# Substitutions in an antibody Fv directed at an Acinetobacter DUF2750 protein

The target was a DUF2750 domain-containing protein from Acinetobacter.

Target sequence: MMMIEMKELEVIKQLTAEEKYTFFIEQVIENGEIWGLCGEGWASFLDDTQGLQAFPVWSDKAFAELNAVGQWENFKATPFTVQQLISELAPELTQANIQLSVFKFPQDSGHLIAAEEVSNTLQNKLAS

Starting Fv, with heavy (HC) and light (LC) chains each numbered sequentially: VH: EVQLVQSGAEVKKPGSSVKVSCKASGGTGSVPMISWVRQAPGQGLEWMGAIAKFFDEENYAQKFQGRVTITADESTSTAYMELSSLRSEDTAVYYCARKDSFNFAFDYWGQGTLVTVSS VL: NFMLTQPHSVSESPGKTVTISCTRSSGDITDNKIQWYQQRPGSAPTTVIYESSKRPSGVPDRFSGSIDSSSNSASLTISGLKTEDEADYYCQSLDLDTKIYVFGGGTKLTVL

Computed backbone of the complex, before any changes:
Amino acid sequence: MMMIEMKELEVIKQLTAEEKYTFFIEQVIENGEIWGLCGEGWASFLDDTQGLQAFPVWSDKAFAELNAVGQWENFKATPFTVQQLISELAPELTQANIQLSVFKFPQDSGHLIAAEEVSNTLQNKLAS
Amino acid sequence: EVQLVQSGAEVKKPGSSVKVSCKASGGTGSVPMISWVRQAPGQGLEWMGAIAKFFDEENYAQKFQGRVTITADESTSTAYMELSSLRSEDTAVYYCARKDSFNFAFDYWGQGTLVTVSS
Amino acid sequence: NFMLTQPHSVSESPGKTVTISCTRSSGDITDNKIQWYQQRPGSAPTTVIYESSKRPSGVPDRFSGSIDSSSNSASLTISGLKTEDEADYYCQSLDLDTKIYVFGGGTKLTVL
């Protein structure tokens, strides 16, 4: 279990998008959990830079909670399993043309990546 | 495009049960959240309960707690609502309605199923 | 749980503007998003407003939604009324703590 201290948070904030994605995959495989924000429905947002709708995900509760601000102030960090991502969420996001936003912080859009690509990566790692 | 098709009208006696089906077709075929909403003759819409398969969650309005059971069969993309201990005031059109994970509104509705409870 | 109260009926002439209110009985109207549905006779409801003020694709911009915190209410406003707008209208919210969906009692709009 990871308790996030301010020092560890600052290190993670300085990672590149690729490093955050690698960290996300490693933590998700290790813990078996993925975190989103859920209120009256699941949080999503429009990334103005790319014009893409995105669903934010994190590897740990604390990272999700950091983003429960502004329009998501009343949202709750909510976990789901890798299997739920693979079998349910990724197909729904793909059909809706919605990206995953990996490791977003309040001031950025995180790493935008196709949900099917993340699902395939997780499936491959679990099979090995 | 998602379509919700419900089972046909039923006539029931007081004290019995009814089970209404709601089959999703088109679109992804996924069943993120299905609610059941009824409408008595000349009356408004009344939410009964829902199943949100993604989280294995079922929730019911207090008025129906203990009398209603909502289930889903993903292999057939079909949701079910069973209402027991029927009374004449349960005479209504029963709708299934779907809310996707990202939407706030029920954007897909079945055609409605009339259930008549009479002696 | 809270209730949503609507007037039983409203009427207005073609070309005019009507406002349908939806008053929340307890808690703050701003705590939860408000949806509005239109239901024509013999048909299932359809969404005309979601997230309190947003219109789905295909809904005319003469439909608008708003919130008034001072009266603890939401409103559906239909301008430039047409005879085709004659229908029943329902507001809806979610009690997030209990995950109970709440519908207003409904308002019959007559266009005379």

All structures and effects on binding were computed predictions, and none was measured.

## 1. HC F54->Q

HC F54, in CDR-H2, lay against target W42, F80, Q84, E88 and L89, with its backbone hydrogen-bonded to Q84. The predicted outcome of HC F54->Q was a loss of binding, and the starting design remained the parent. The mutant could not be placed reliably, but a polar amide probably suited this largely hydrophobic patch poorly.

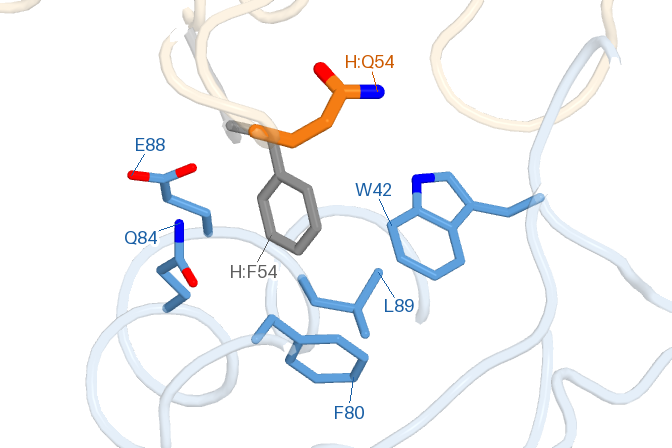
HC F54->Q overlaid on the parent's pose, with the old side chain gray, the new one orange, and target W42, F80, Q84, E88 and L89 blue. These views use one predicted model apiece and draw its polar contacts as dashes; a bond that most other predictions lack is treated as absent in the text.

## 2. HC F102->A + HC F106->L

In CDR-H3, HC F102 contacted target E92, L93 and I98, while HC F106 had no consistent target contact. The sequence containing both substitutions was predicted to bind far more loosely and was set aside. Its pose was uncertain. Losing the HC F102 ring plausibly removed hydrophobic packing, although an indirect effect of HC L106 could not be excluded.

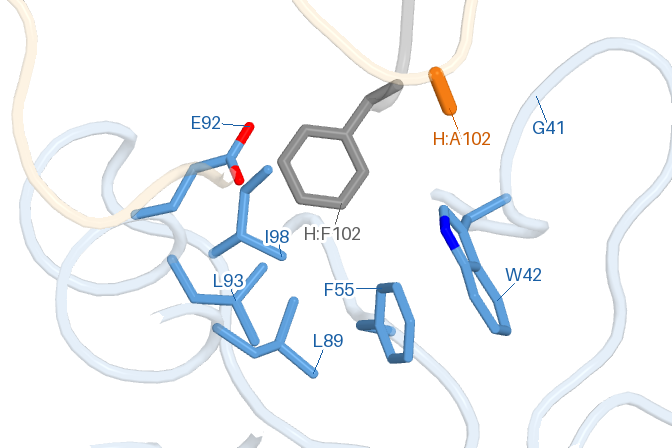
HC F102->A overlaid on the parent's pose, near target W42, E92, L93 and I98.

## 3. LC K33->S

LC K33, in CDR-L1, rested against target E40 and hydrogen-bonded to it through the backbone. With LC K33->S, predicted binding went up, and the mutant became the parent. Serine kept the backbone bond and added a side-chain hydrogen bond to E40, while HC T28 gained one to target Q95. A short hydroxyl apparently served this loop glutamate better than a long, flexible cation.

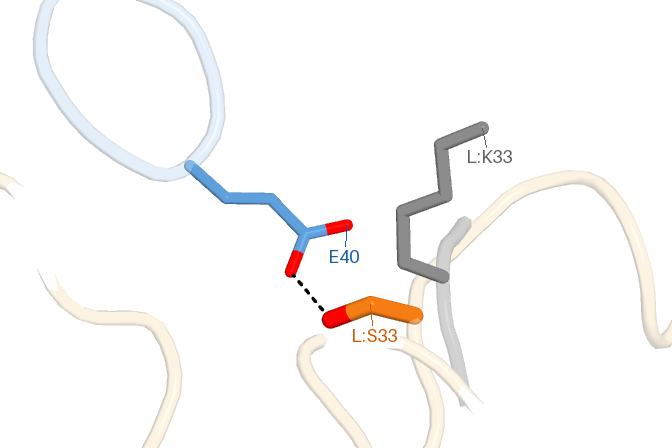
LC K33->S beside target E40.

## 4. HC F54->M

In this parent, HC F54 touched target W42, F80 and Q84. HC F54->M improved modelled binding and was carried forward. Methionine preserved those contacts and the backbone bond to Q84, and also reached target L89; neighboring HC K53 engaged target Q84 and E88. A flexible hydrophobic chain may have fitted beside the helix more easily than a rigid ring.

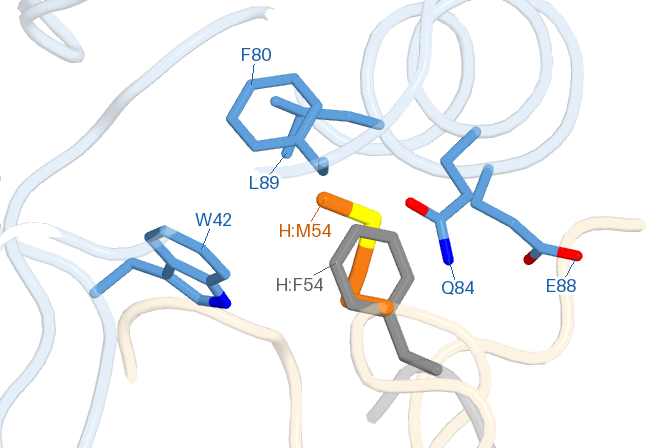
HC F54->M among target W42, F80, Q84, E88 and L89.

## 5. HC S101->L

HC S101, in CDR-H3, touched target W42, paired with its backbone and hydrogen-bonded to target E92. According to the prediction, the HC S101->L mutant bound better than the parent, which it replaced. Leucine kept the W42 interactions but gave up the bonds to E92, which now bonded to HC T28. HC F102 also gained contact with W42, suggesting that a more hydrophobic loop settled better around the tryptophan.

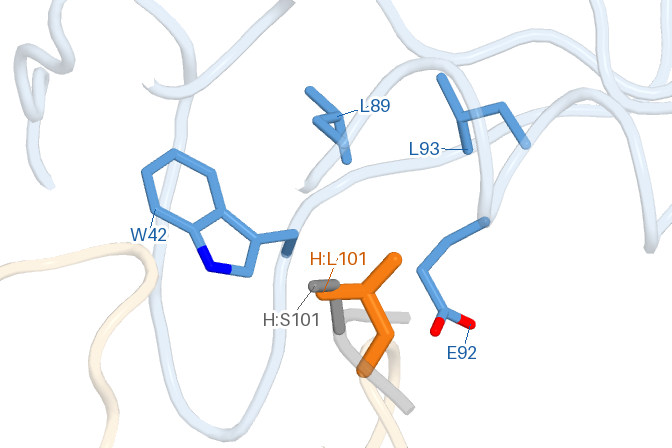
HC S101->L with target W42, L89, E92 and L93.

## 6. HC M54->L

HC M54 now contacted target E88 and L89, with its backbone bonded to target Q84. For HC M54->L, the computed verdict was neutral, and methionine stayed. Leucine touched only E88, and HC D56 lost a hydrogen bond to Q84. A new salt bridge between HC K53 and E88 may have compensated.

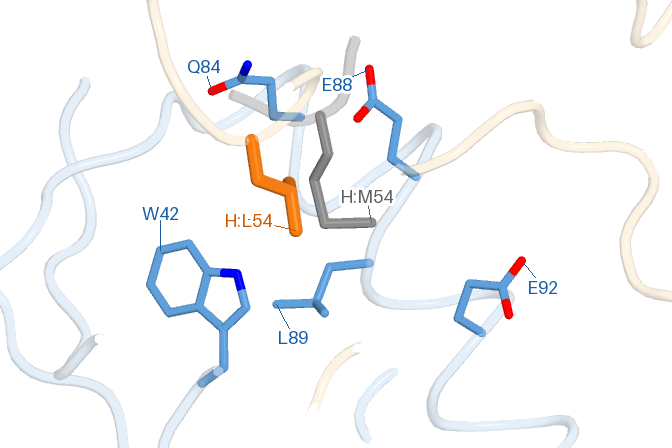
HC M54->L near target Q84, E88 and L89.

## 7. HC M54->V

Valine next replaced the same methionine beside target E88 and L89. The predicted outcome of HC M54->V was a large loss of binding, so the parent was kept. Valine retained the backbone bond to target Q84 and touched Q84 and E88, but not L89. Farther away, HC F104 lost its contact with target C38 and its backbone bond to target E40. Valine was probably too short to fill the site.

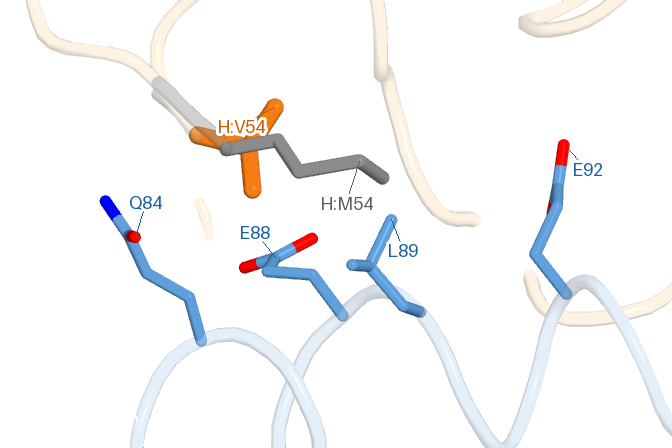
HC M54->V with target Q84, E88, L89 and E92.

## 8. HC T28->K + HC M54->F

HC T28, in CDR-H1, lay against target P91, E92 and Q95 and hydrogen-bonded to E92; HC M54 touched target E88 and L89. The sequence containing this pair bound far more loosely in the model and was dropped. Lysine lost E92 despite their opposite charges, while phenylalanine contacted target W42, F80, Q84 and E88. Either substitution could have contributed, and phenylalanine had already fared worse than methionine in an earlier parent.

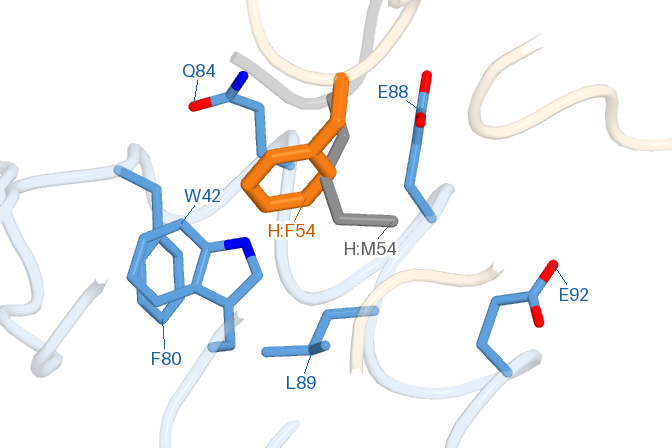
HC M54->F among target W42, F80, Q84 and E88.

## 9. HC F102->L

The HC F102 ring now sat against target W42, S44, F55 and I98. With HC F102->L, predicted binding went down sharply, and phenylalanine was retained. Leucine kept the other partners but no longer reached I98. Together with mutant 2, this suggested that the site needed the length and broad face of an aromatic side chain.

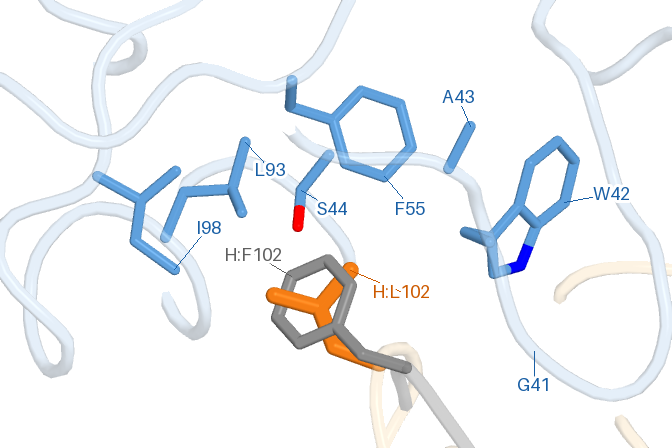
HC F102->L with target W42, S44, F55 and I98.

## 10. HC L101->W + HC F104->Y

HC L101 rested on target W42, while HC F104, also in CDR-H3, covered target C38, E40, G41 and W42. Together, the substitutions severely impaired modelled binding and were not kept. Tryptophan extended to target F80, Q84, E88 and L89, as HC M54 lost E88 and L89. Tyrosine touched only E40 and lacked the parent's backbone bond to it. Competition with HC M54 and a poorly accommodated hydroxyl were both plausible causes.

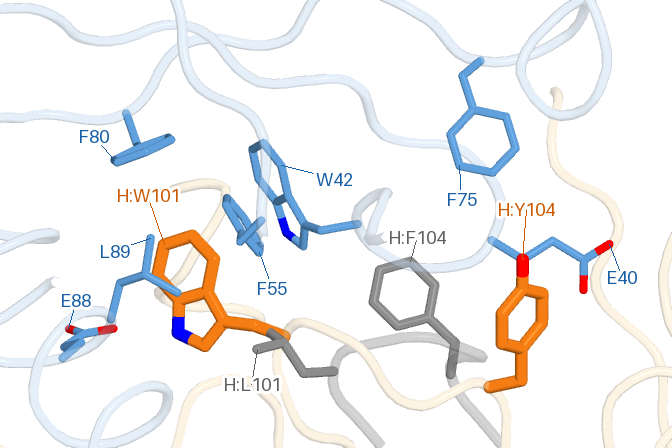
HC L101->W + HC F104->Y near target E40, W42, F80, E88 and L89.

## 11. LC N32->R

LC N32, in CDR-L1, hydrogen-bonded to target E40. According to the prediction, the LC N32->R mutant bound far worse than the parent, which was retained. Arginine leaned against E40 without a hydrogen bond or salt bridge, and HC F104 lost target C38. As at LC position 33, the fit of a short polar group seemed to matter more than complementary charge.

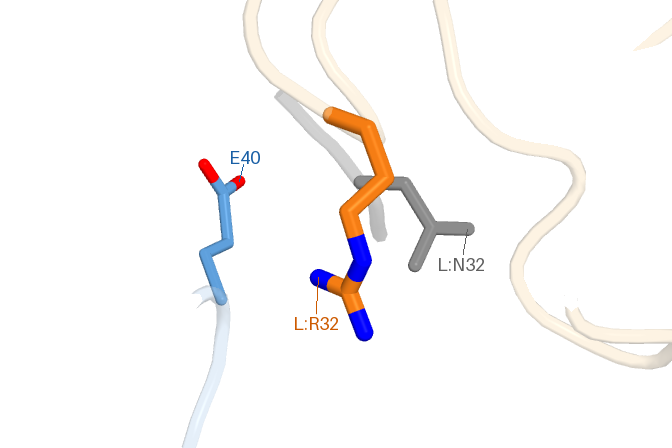
LC N32->R beside target E40.

## 12. HC L101->I + HC F104->Y

This pair again altered HC L101, on target W42, and HC F104, on the target loop around E40. The computed verdict was unfavorable, and the parent stood. Isoleucine reproduced the interactions of leucine, whereas tyrosine again kept only its contact with E40. This cast suspicion on the added hydroxyl, although tyrosine was never tested alone.

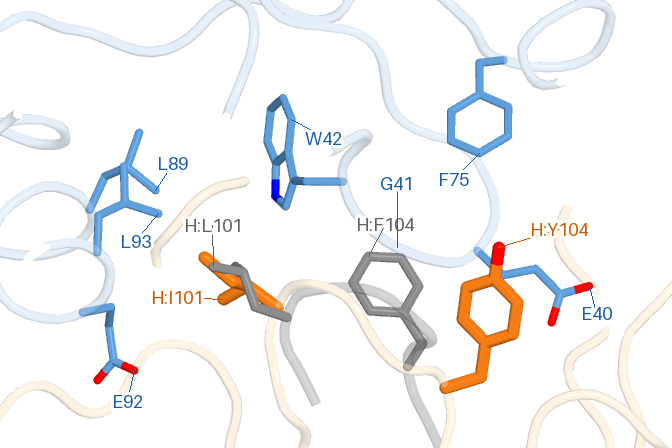
HC L101->I + HC F104->Y with target E40, G41, W42 and E92.

## 13. LC S33->K + LC L96->D

LC S33 hydrogen-bonded to target E40, and LC L96, in CDR-L3, lay against target G39 and E40. The predicted outcome of the pair was a large loss of binding, and neither was adopted. No dependable pose emerged. Lysine reversed the favorable substitution of mutant 3, and aspartate may have added repulsion with E40, but their shares could not be separated.

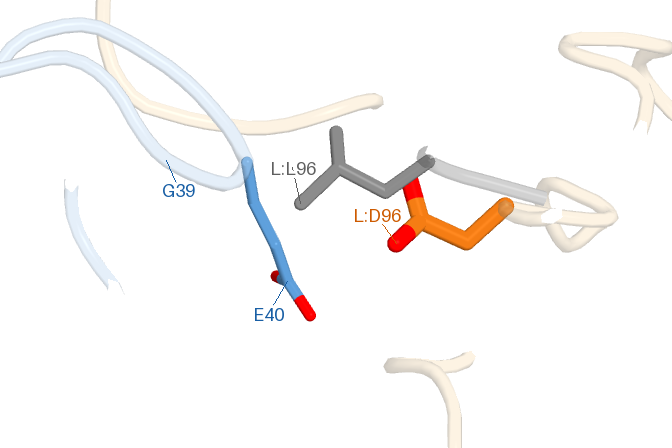
LC L96->D beside target G39 and E40.

## 14. LC S33->T

LC S33 held target E40 through backbone and side-chain hydrogen bonds. The sequence containing LC S33->T was predicted to bind about as tightly as the parent, and serine stayed. Threonine preserved the bonds and added some packing against E40. The shared hydroxyl was probably the useful feature, with the extra methyl merely tolerated.

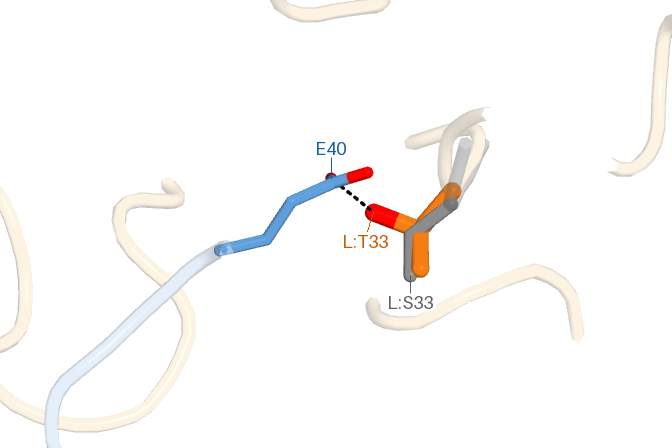
LC S33->T beside target E40.

## 15. HC M54->L + HC K99->I

HC M54 touched target E88 and L89, whereas HC K99, in CDR-H3, had no persistent target contact in this parent. With both substitutions, predicted binding went up, and the mutant became the parent. Leucine now contacted target W42, F80, Q84 and L89 and kept the backbone bond to Q84. Because leucine alone had been neutral in mutant 6, the gain appeared to require HC I99. Isoleucine made no stable target contact, so the contacts did not explain its role; it may have influenced the shape of the loop.

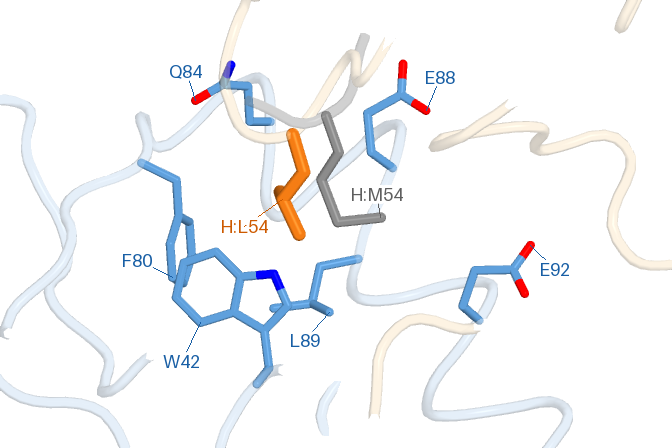
HC M54->L among target W42, F80, Q84 and L89.

## 16. HC L54->I

HC L54 occupied the patch formed by target W42, F80, Q84 and L89. HC L54->I did not appreciably move modelled binding, and leucine was kept. Isoleucine lost L89 but retained the other contacts and the backbone bond to Q84. Its tolerance suggested that valine had suffered from small size more than from branching, although the parents differed.

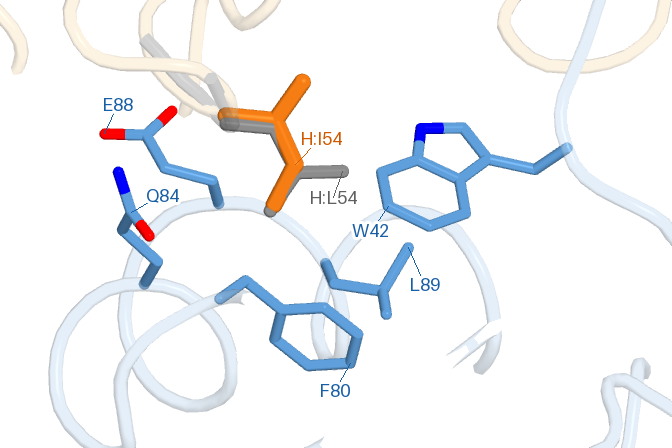
HC L54->I with target W42, F80, Q84 and L89.

## 17. HC F55->M

HC F55, in CDR-H2, contacted target C38, W42 and T78. According to the prediction, the HC F55->M mutant bound much like the parent, which was retained. Methionine touched only W42, implying that the contacts with C38 and T78 contributed little from this position.

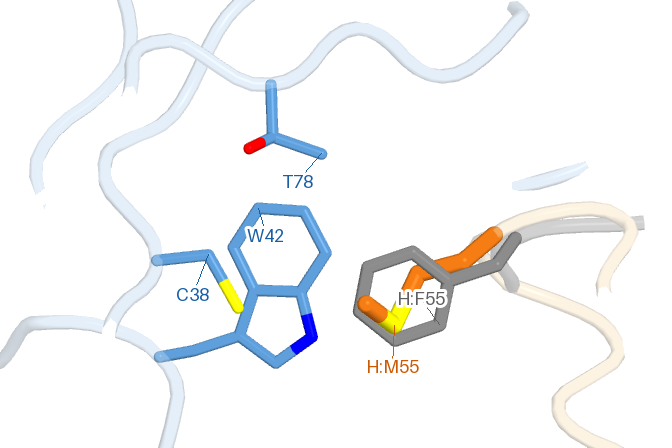
HC F55->M with target C38, W42 and T78.

## The preferred design and its interface

Mutant 15 was the best design of the series and was predicted to bind far better than the start. Relative to that start, it carried HC F54->L + HC K99->I + HC S101->L + LC K33->S.

Final sequence: VH: EVQLVQSGAEVKKPGSSVKVSCKASGGTGSVPMISWVRQAPGQGLEWMGAIAKLFDEENYAQKFQGRVTITADESTSTAYMELSSLRSEDTAVYYCARIDLFNFAFDYWGQGTLVTVSS VL: NFMLTQPHSVSESPGKTVTISCTRSSGDITDNSIQWYQQRPGSAPTTVIYESSKRPSGVPDRFSGSIDSSSNSASLTISGLKTEDEADYYCQSLDLDTKIYVFGGGTKLTVL

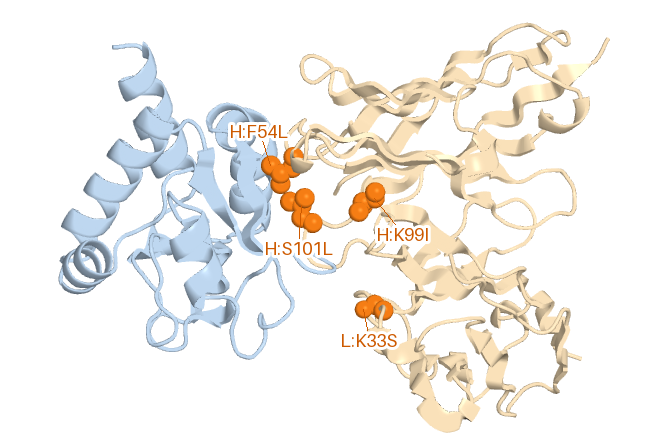
The final complex, with the target pale blue, the binder pale orange and the side chains that differ from the start as orange spheres.

The predictions favored a hydrophobic cluster around target W42. HC 102 did best as phenylalanine, reaching target I98, and HC 101 as leucine, with its backbone paired to W42. HC 104 was best left as phenylalanine, although that evidence came only from double mutants. HC 54 suited a medium-sized nonpolar side chain (methionine, leucine or isoleucine), while HC 55 accepted phenylalanine or methionine. Away from direct contact, isoleucine was preferred to lysine at HC 99 alongside HC L54.

At target E40, the predictions favored short, neutral hydrogen-bonding groups: asparagine at LC 32 and serine or threonine at LC 33, with LC L96 packed alongside. On the target helix, E92 was held in the final model by a hydrogen bond from HC T28 and a salt bridge from HC R98.

They argued against glutamine or valine at HC 54, a smaller side chain at HC 102, and long cations at LC 32 or 33, despite the nearby glutamate. Tryptophan at HC 101, tyrosine at HC 104, lysine at HC 28 and aspartate at LC 96 also warranted caution, each having appeared only in pairs predicted to weaken binding.